# A helical minibinder on a DUF3301 protein

The surface covered by the binder had two parts: a long helical face rich in leucine and aromatic side chains, and an adjoining patch of strands and loops bearing charged groups. It belonged to a DUF3301 domain-containing protein from a Cellvibrionales bacterium.

Target sequence: MSLSIYHILFLSLGLLLGWYFFSELKVRELTLQAARKHCQLMQVQLLDQSVGLYRVWFKRGADKRLHWWRNYQFEFTSTGEERYQGFIIVLGNRVESIDLGVHKFPDQEN

Starting binder, 82 residues in three helices: PHEEYLFFKKLSLILFEIFMELFKLREEELLREARNSPYARRNPEYRREREERIRRETERQMERVSIIMKIHLKIMDYVAAQ

Computed backbone of the complex, before any changes:
Amino acid sequence: MSLSIYHILFLSLGLLLGWYFFSELKVRELTLQAARKHCQLMQVQLLDQSVGLYRVWFKRGADKRLHWWRNYQFEFTSTGEERYQGFIIVLGNRVESIDLGVHKFPDQEN
Amino acid sequence: PHEEYLFFKKLSLILFEIFMELFKLREEELLREARNSPYARRNPEYRREREERIRRETERQMERVSIIMKIHLKIMDYVAAQ
């Protein structure tokens, strides 16, 4: 099979666009699952069952390789009447941290 | 004129349009979920905010793919000039 430079360029475009589209779907779903689980553990309700990308950067992971650093924002409620913001940091395909910020606890047993 | 160049340019544009449509279909799915959310049904301001975030995010994703396409076309033009 003879491949011209145009064949290579087109295949590269297809792979890049496909990777970009499906990579976004995968990371968003993993981030949403982590947010949902964490909200359940903290006894708060995740609003709209979705997360929004807040910030993107590059950081070196534990394997000393550069990875996409993504900071997702989500909203949750503790009492059902107010909204609070939380943040999830994803490094590559791993959730690095989850921060719920300042909020009222739904069950304060002092 | 380079017939091979014109053929792959057309294919590249078709592929680009397919991905634009995929992002729009994903956007419509997310908007549908936002309209059906129990909290959003009770809070119109929240629903409007969520829908705007979804549209803005989709617009950014499509813009990034457009940039990739522009770079691809410039590379094709450079190769054609050699």
């Amino acid at each position: 099979m003879s491949l011209s430079i145009y064949h290579i360029l087109f295949l590269s475009l297809g792979l890049l666009l496909g990777w970009y589209f499906f990579s976004e779907l995968k990371v968003r779903e993993l981030t949403l699952q982590a947010a949902r689980k964490h909200c359940q553990l903290m006894q708060v309700q995740l609003l709209d069952q979705s997360v929004g990308l807040y910030r993107v950067w590059f950081k070196r992971g534990a394997d000393k390789r550069l990875h996409w650093w993504r900071n997702y924002q989500f909203e949750f409620t503790s009492t059902g009447e107010e909204r609070y913001q939380g943040f999830i940091i994803v490094l590559g395909n791993r959730v690095e941290s989850i921060d719920l910020g300042v909020h009222k606890f739904p069950d304060q047993e002092n | 004129p380079h017939e091979e160049y014109l053929f792959f340019k057309k294919l590249s544009l078709i592929l680009f349009e397919i991905f634009m449509e995929l992002f729009k279909l994903r956007e419509e799915e997310l908007l549908r979920e936002a309209r059906n959310s129990p909290y959003a049904r009770r809070n119109p301001e929240y629903r409007r905010e969520r829908e705007e975030r979804i549209r803005r995010e989709t617009e950014r994703q499509m813009e990034r793919v457009s940039i990739i396409m522009k770079i691809h076309l410039k590379i094709m033009d450079y190769v054609a000039a050699q």

Structures and changes in binding alike came from computation, and none was measured. Each mutant carried substitutions in the binder and was compared with the template, the best design up to that point. Only an improvement replaced the template.

## The D48 loop and the helical face

The mutant combining S37N and Y46N underperformed in silico. On binder helix 3, Y46 had lain against target L47, D48 and R83 and hydrogen-bonded to D48, whereas the shorter asparagine only grazed R83. Loop position 37 was marginal before and after, so the missing ring was the likelier cause.

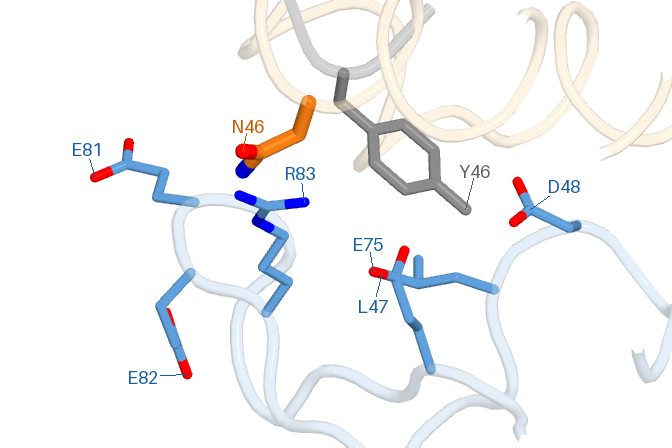
Y46N near target L47, D48 and R83, with the old side chain gray, the new one orange and target residues blue. Each close-up shows one of several predicted models, with close polar atoms joined by dashes; the text goes by what most predictions agree on, which may be fewer bonds.

L11A with R26F was predicted to weaken binding greatly. On binder helix 1, L11 had covered target F10, and R26 had rested on target L25 near the like-charged R28. No reliable complex emerged, and the old contacts did not reveal which substitution was responsible.

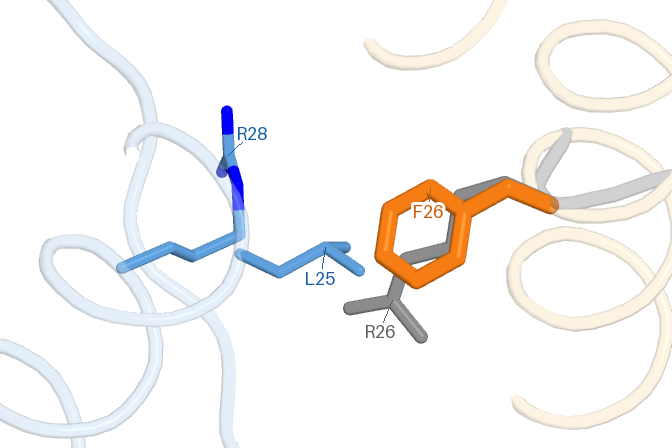
R26F beside target L25 and R28, with the mutant laid onto the template's pose.

## Contacts along helix 3

I68L and H72Y together left predicted binding about the same. Tyrosine took over the histidine's contacts with target L9 and L13, while L68 kept target L16 but lost L17. This greasy stretch apparently accepted some variation in shape.

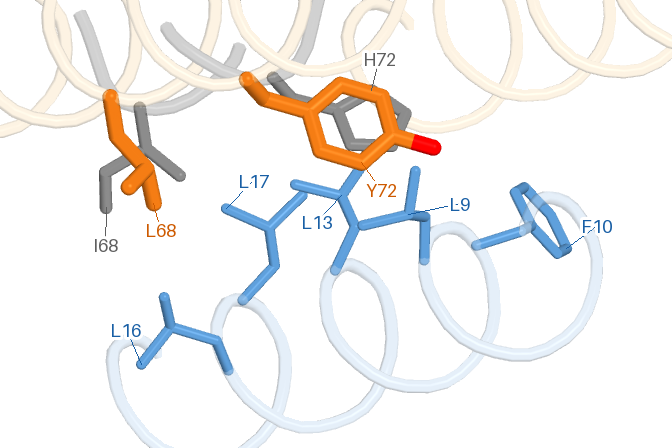
H72Y and I68L against target L9, L13, L16 and L17.

For R50K with A80V, the predicted effect was neutral. Lysine preserved the salt bridge to target D48, as its positive charge allowed, and exchanged a hydrogen bond to that residue's backbone for one to target S50. V80 added a backbone hydrogen bond to target Y6, with no net benefit to the mutant.

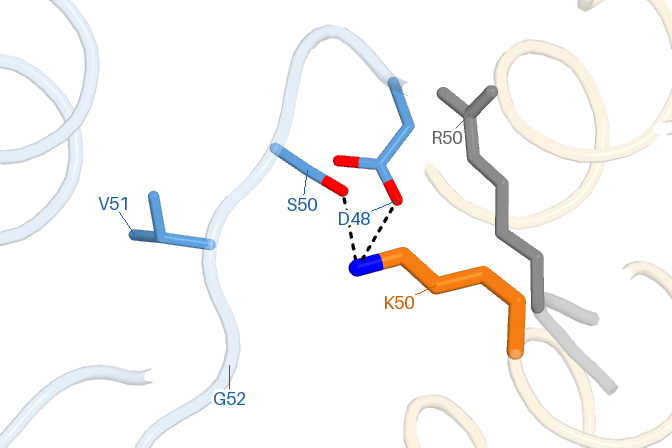
R50K beside target D48 and S50.

## Around the target's aromatic residues

The mutant bearing F23L and S37E underperformed in silico. The ring of F23, on helix 1, had met target Y20 and F21, but the binder now adopted a different pose, with L23 against target L3. Position 37, formerly at the fringe of target D48, had no stable partner. A lost ring or an acid introduced near D48 could each have favored the shift.

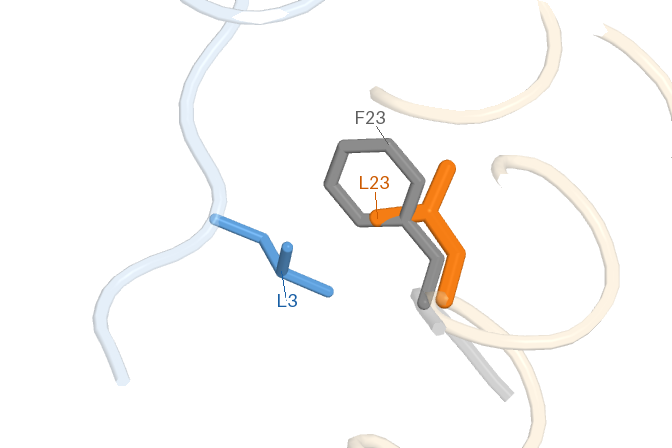
F23L near target L3, with the old binder laid onto the new pose.

F8L with R64V had a strongly negative predicted effect. F8, on helix 1, had nestled among target Y6, H7 and F10, and R64, on helix 3, had leaned on target Y20. The mutant could not be placed with confidence. Leucine may have filled the aromatic cluster poorly, although valine's low helix propensity could also have contributed.

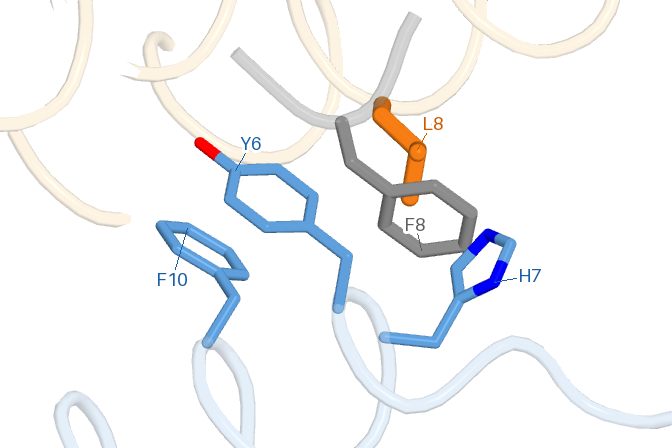
F8L among target Y6, H7 and F10.

Combining E49Q and M76G was predicted to weaken binding severely. Both lay on helix 3, where E49 had formed a salt bridge with target R83 and M76 had touched target Y6. No dependable pose was found. Glutamine removed a charge, and glycine removed a side chain and probably loosened the helix, but their effects could not be separated.

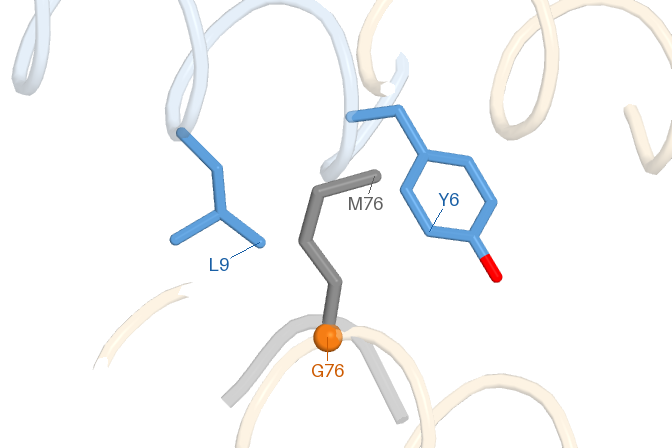
M76G near target Y6 and L9, with the mutant laid onto the template's pose.

F23W with L30R outperformed the template in silico. Tryptophan retained target Y20 and F21 and reached E24 as well, while binder Q61 gained a hydrogen bond to target Y20. On helix 1, R30 replaced a leucine that had no steady partner and sat near the like-charged target R28. The broader ring therefore seemed the more plausible source of the gain, though it was not tested alone. Both substitutions were carried forward.

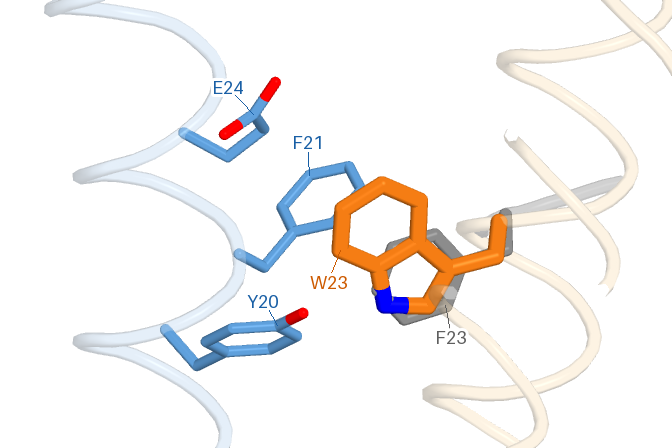
F23W against target Y20, F21 and E24.

## The polar patch and the neighboring helix

Y46N paired with E57A underperformed by a wide margin in silico. Asparagine again gave up the tyrosine's contact with target L47 and only brushed R83. Further along helix 3, alanine abandoned the salt bridge from E57 to target R28, its contact with G52 and its hydrogen bond to the L53 backbone. Losing both attachments may explain why this mutant fell further than the earlier one with Y46N.

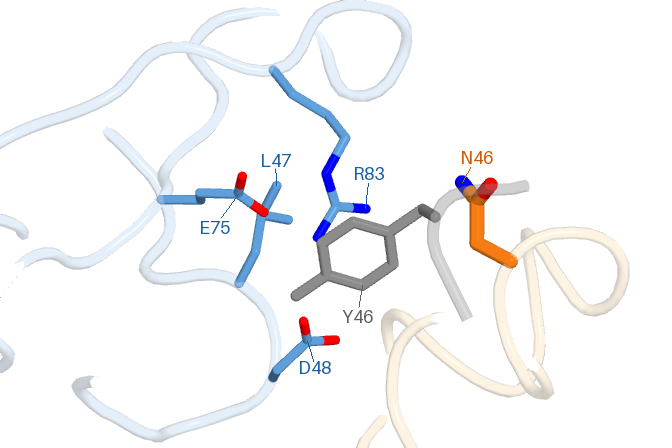
Y46N facing target L47, D48, E75 and R83.

R26V with Q61H made little predicted difference. Valine kept target L25, added F21 and removed the positive charge beside R28. On helix 3, histidine preserved the glutamine's hydrogen bond to target Y20 and also met E24. These seemingly favorable contacts did not amount to an advantage, and neither substitution was kept.

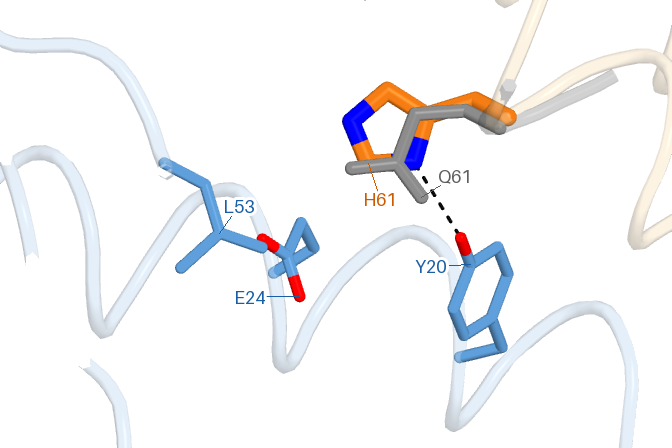
Q61H beside target Y20, E24 and L53.

The double alanine mutant, R64A and H72A, performed on a par with the template in silico. A64 scarcely reached target Y20, and A72 held target L13 but released L9. New contacts may have compensated, as binder M69 met target L13 and binder R60 hydrogen-bonded to the target L53 backbone. Neither original side chain appeared indispensable, which suggested that loss of the arginine alone did not explain the F8L and R64V result.

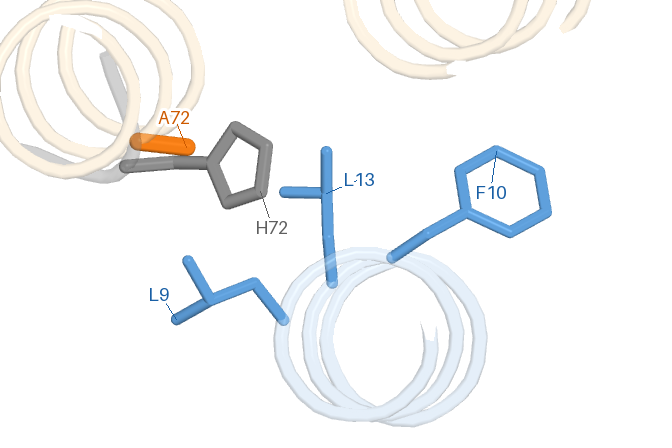
H72A near target L9, F10 and L13.

The predicted effect of F19Q with R26L was strongly negative. F19, on helix 1, had spanned target L17, G18 and F21, where the absence of a glycine side chain left room for a ring. The mutant yielded no trustworthy pose. Because position 26, beside target L25, had tolerated valine, suspicion fell mainly on the polar glutamine in this nonpolar site. However, both mutants with a larger hydrophobe at 26 had fared badly.

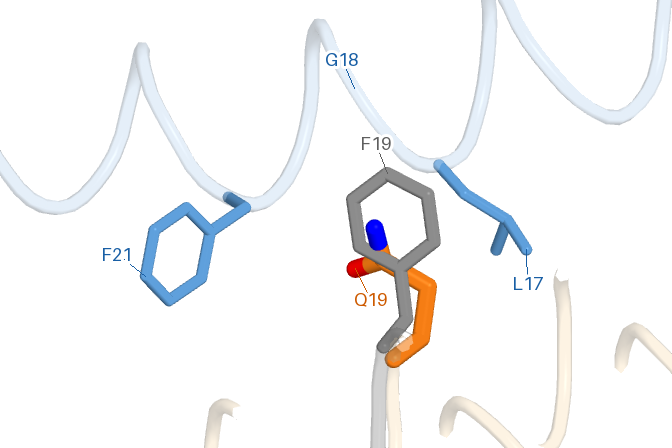
F19Q over target L17, G18 and F21, with the mutant laid onto the template's pose.

## The binder's amino end and the target's loops

P1S with L11P was predicted to strengthen binding. Residue 1 still only skimmed target Y6, and proline lay against target F10 as leucine had. Elsewhere, binder S37, M69 and A80 gained contacts with target D48, L13 and Y6, respectively, while Q61 lost its hydrogen bond to target Y20. Proline usually disturbs a helix, and the local contacts did not explain the gain. This mutant became the template.

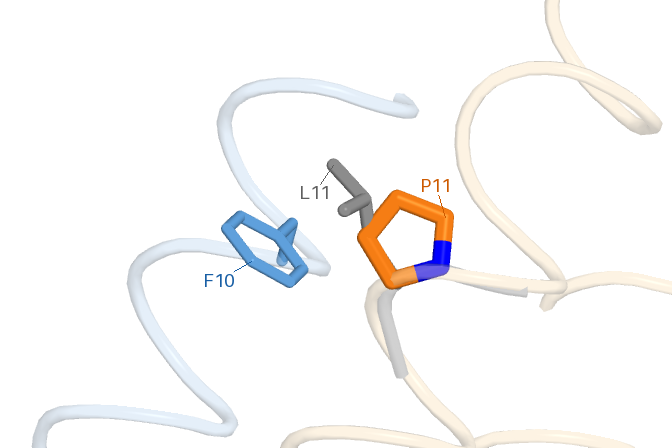
L11P against target F10.

Y39W and R50Y together underperformed badly in silico. Y39, on helix 2, had rested on target L47 and R83, and R50 had paired with target D48 and hydrogen-bonded to S50. The pose changed, leaving neither new ring a lasting contact. Given the earlier tolerance of lysine, loss of positive charge at 50 was a plausible cause, as was excess bulk at 39.

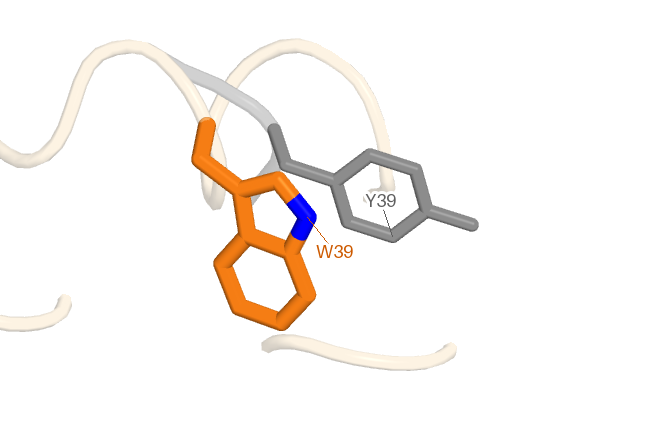
Y39W, with the old binder laid onto the new pose and no target residue close enough to be drawn.

Y46E with H72I was predicted to weaken binding sharply. Y46 had contacted target L47, D48, E75 and R83, and H72 had covered target L9 and L13. No convincing complex was obtained. Position 72 had accepted both tyrosine and alanine, so the likelier problem was exchanging a ring for an acid near target D48 and E75, though the branched isoleucine was not excluded.

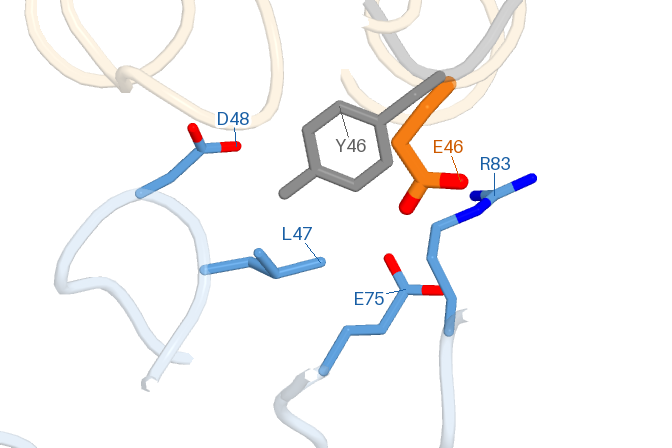
Y46E near target L47, D48, E75 and R83, with the mutant laid onto the template's pose.

For S37G with Q61H, the predicted effect was positive. Glycine surrendered the serine's hydrogen bond to target D48, and binder Y46 lost its hold on that residue, but the backbones of binder Y39 and A40 now hydrogen-bonded to it. A more flexible loop may have allowed this rearrangement. H61 hydrogen-bonded to target Y20 and pressed against Y20 and E24, which the glutamine in this template had hardly reached. Since Q61H had appeared earlier in a neutral mutant, its contribution remained uncertain. Both substitutions were kept.

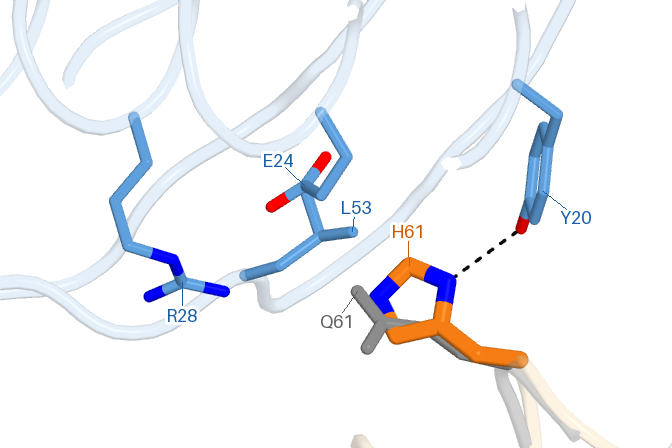
Q61H among target Y20, E24, R28 and L53.

## The assembled interface

The best design carried P1S, L11P, F23W, L30R, S37G and Q61H. It far outperformed the starting binder in silico, and its interface was modelled with confidence.

Final sequence: SHEEYLFFKKPSLILFEIFMELWKLREEERLREARNGPYARRNPEYRREREERIRRETERHMERVSIIMKIHLKIMDYVAAQ

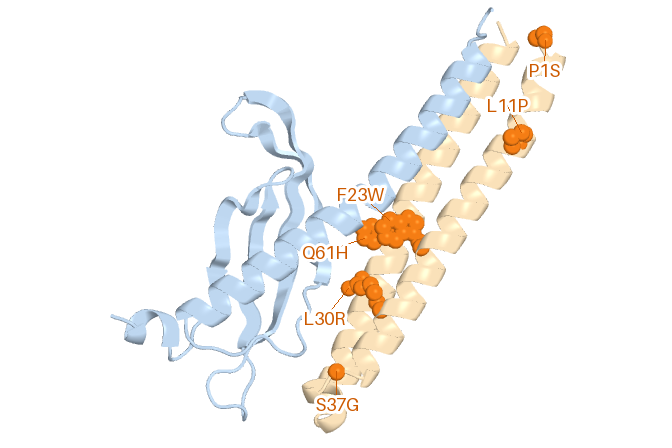
The final complex, with the target pale blue, the binder pale orange and side chains that differ from the start as orange spheres.

## What the surface asks of a binder

Along the target's helical face, the predictions favored aromatic binder residues: F8 among target Y6, H7 and F10, F19 over G18, and W23 against Y20, F21 and E24. Binder L15, I68 and M76 supplied further nonpolar cover, and H61 offered a ring and a hydrogen bond to target Y20. Binder positions 64 and 72 were more forgiving.

At the polar patch, the predictions favored tyrosines at binder positions 39 and 46 against target L47 and R83, a positive residue at 50 for target D48, and glycine in the loop at 37. Retaining binder E49 for target R83, and E57 for the target L53 backbone, was also consistent with the results.

The changes to avoid, by prediction, were smaller or nonaromatic residues at the ring positions, acids near target D48, larger rings in the place of Y39 and R50, and glycine at 76. All of these preferences were inferred from paired substitutions, so none was established for a single position alone.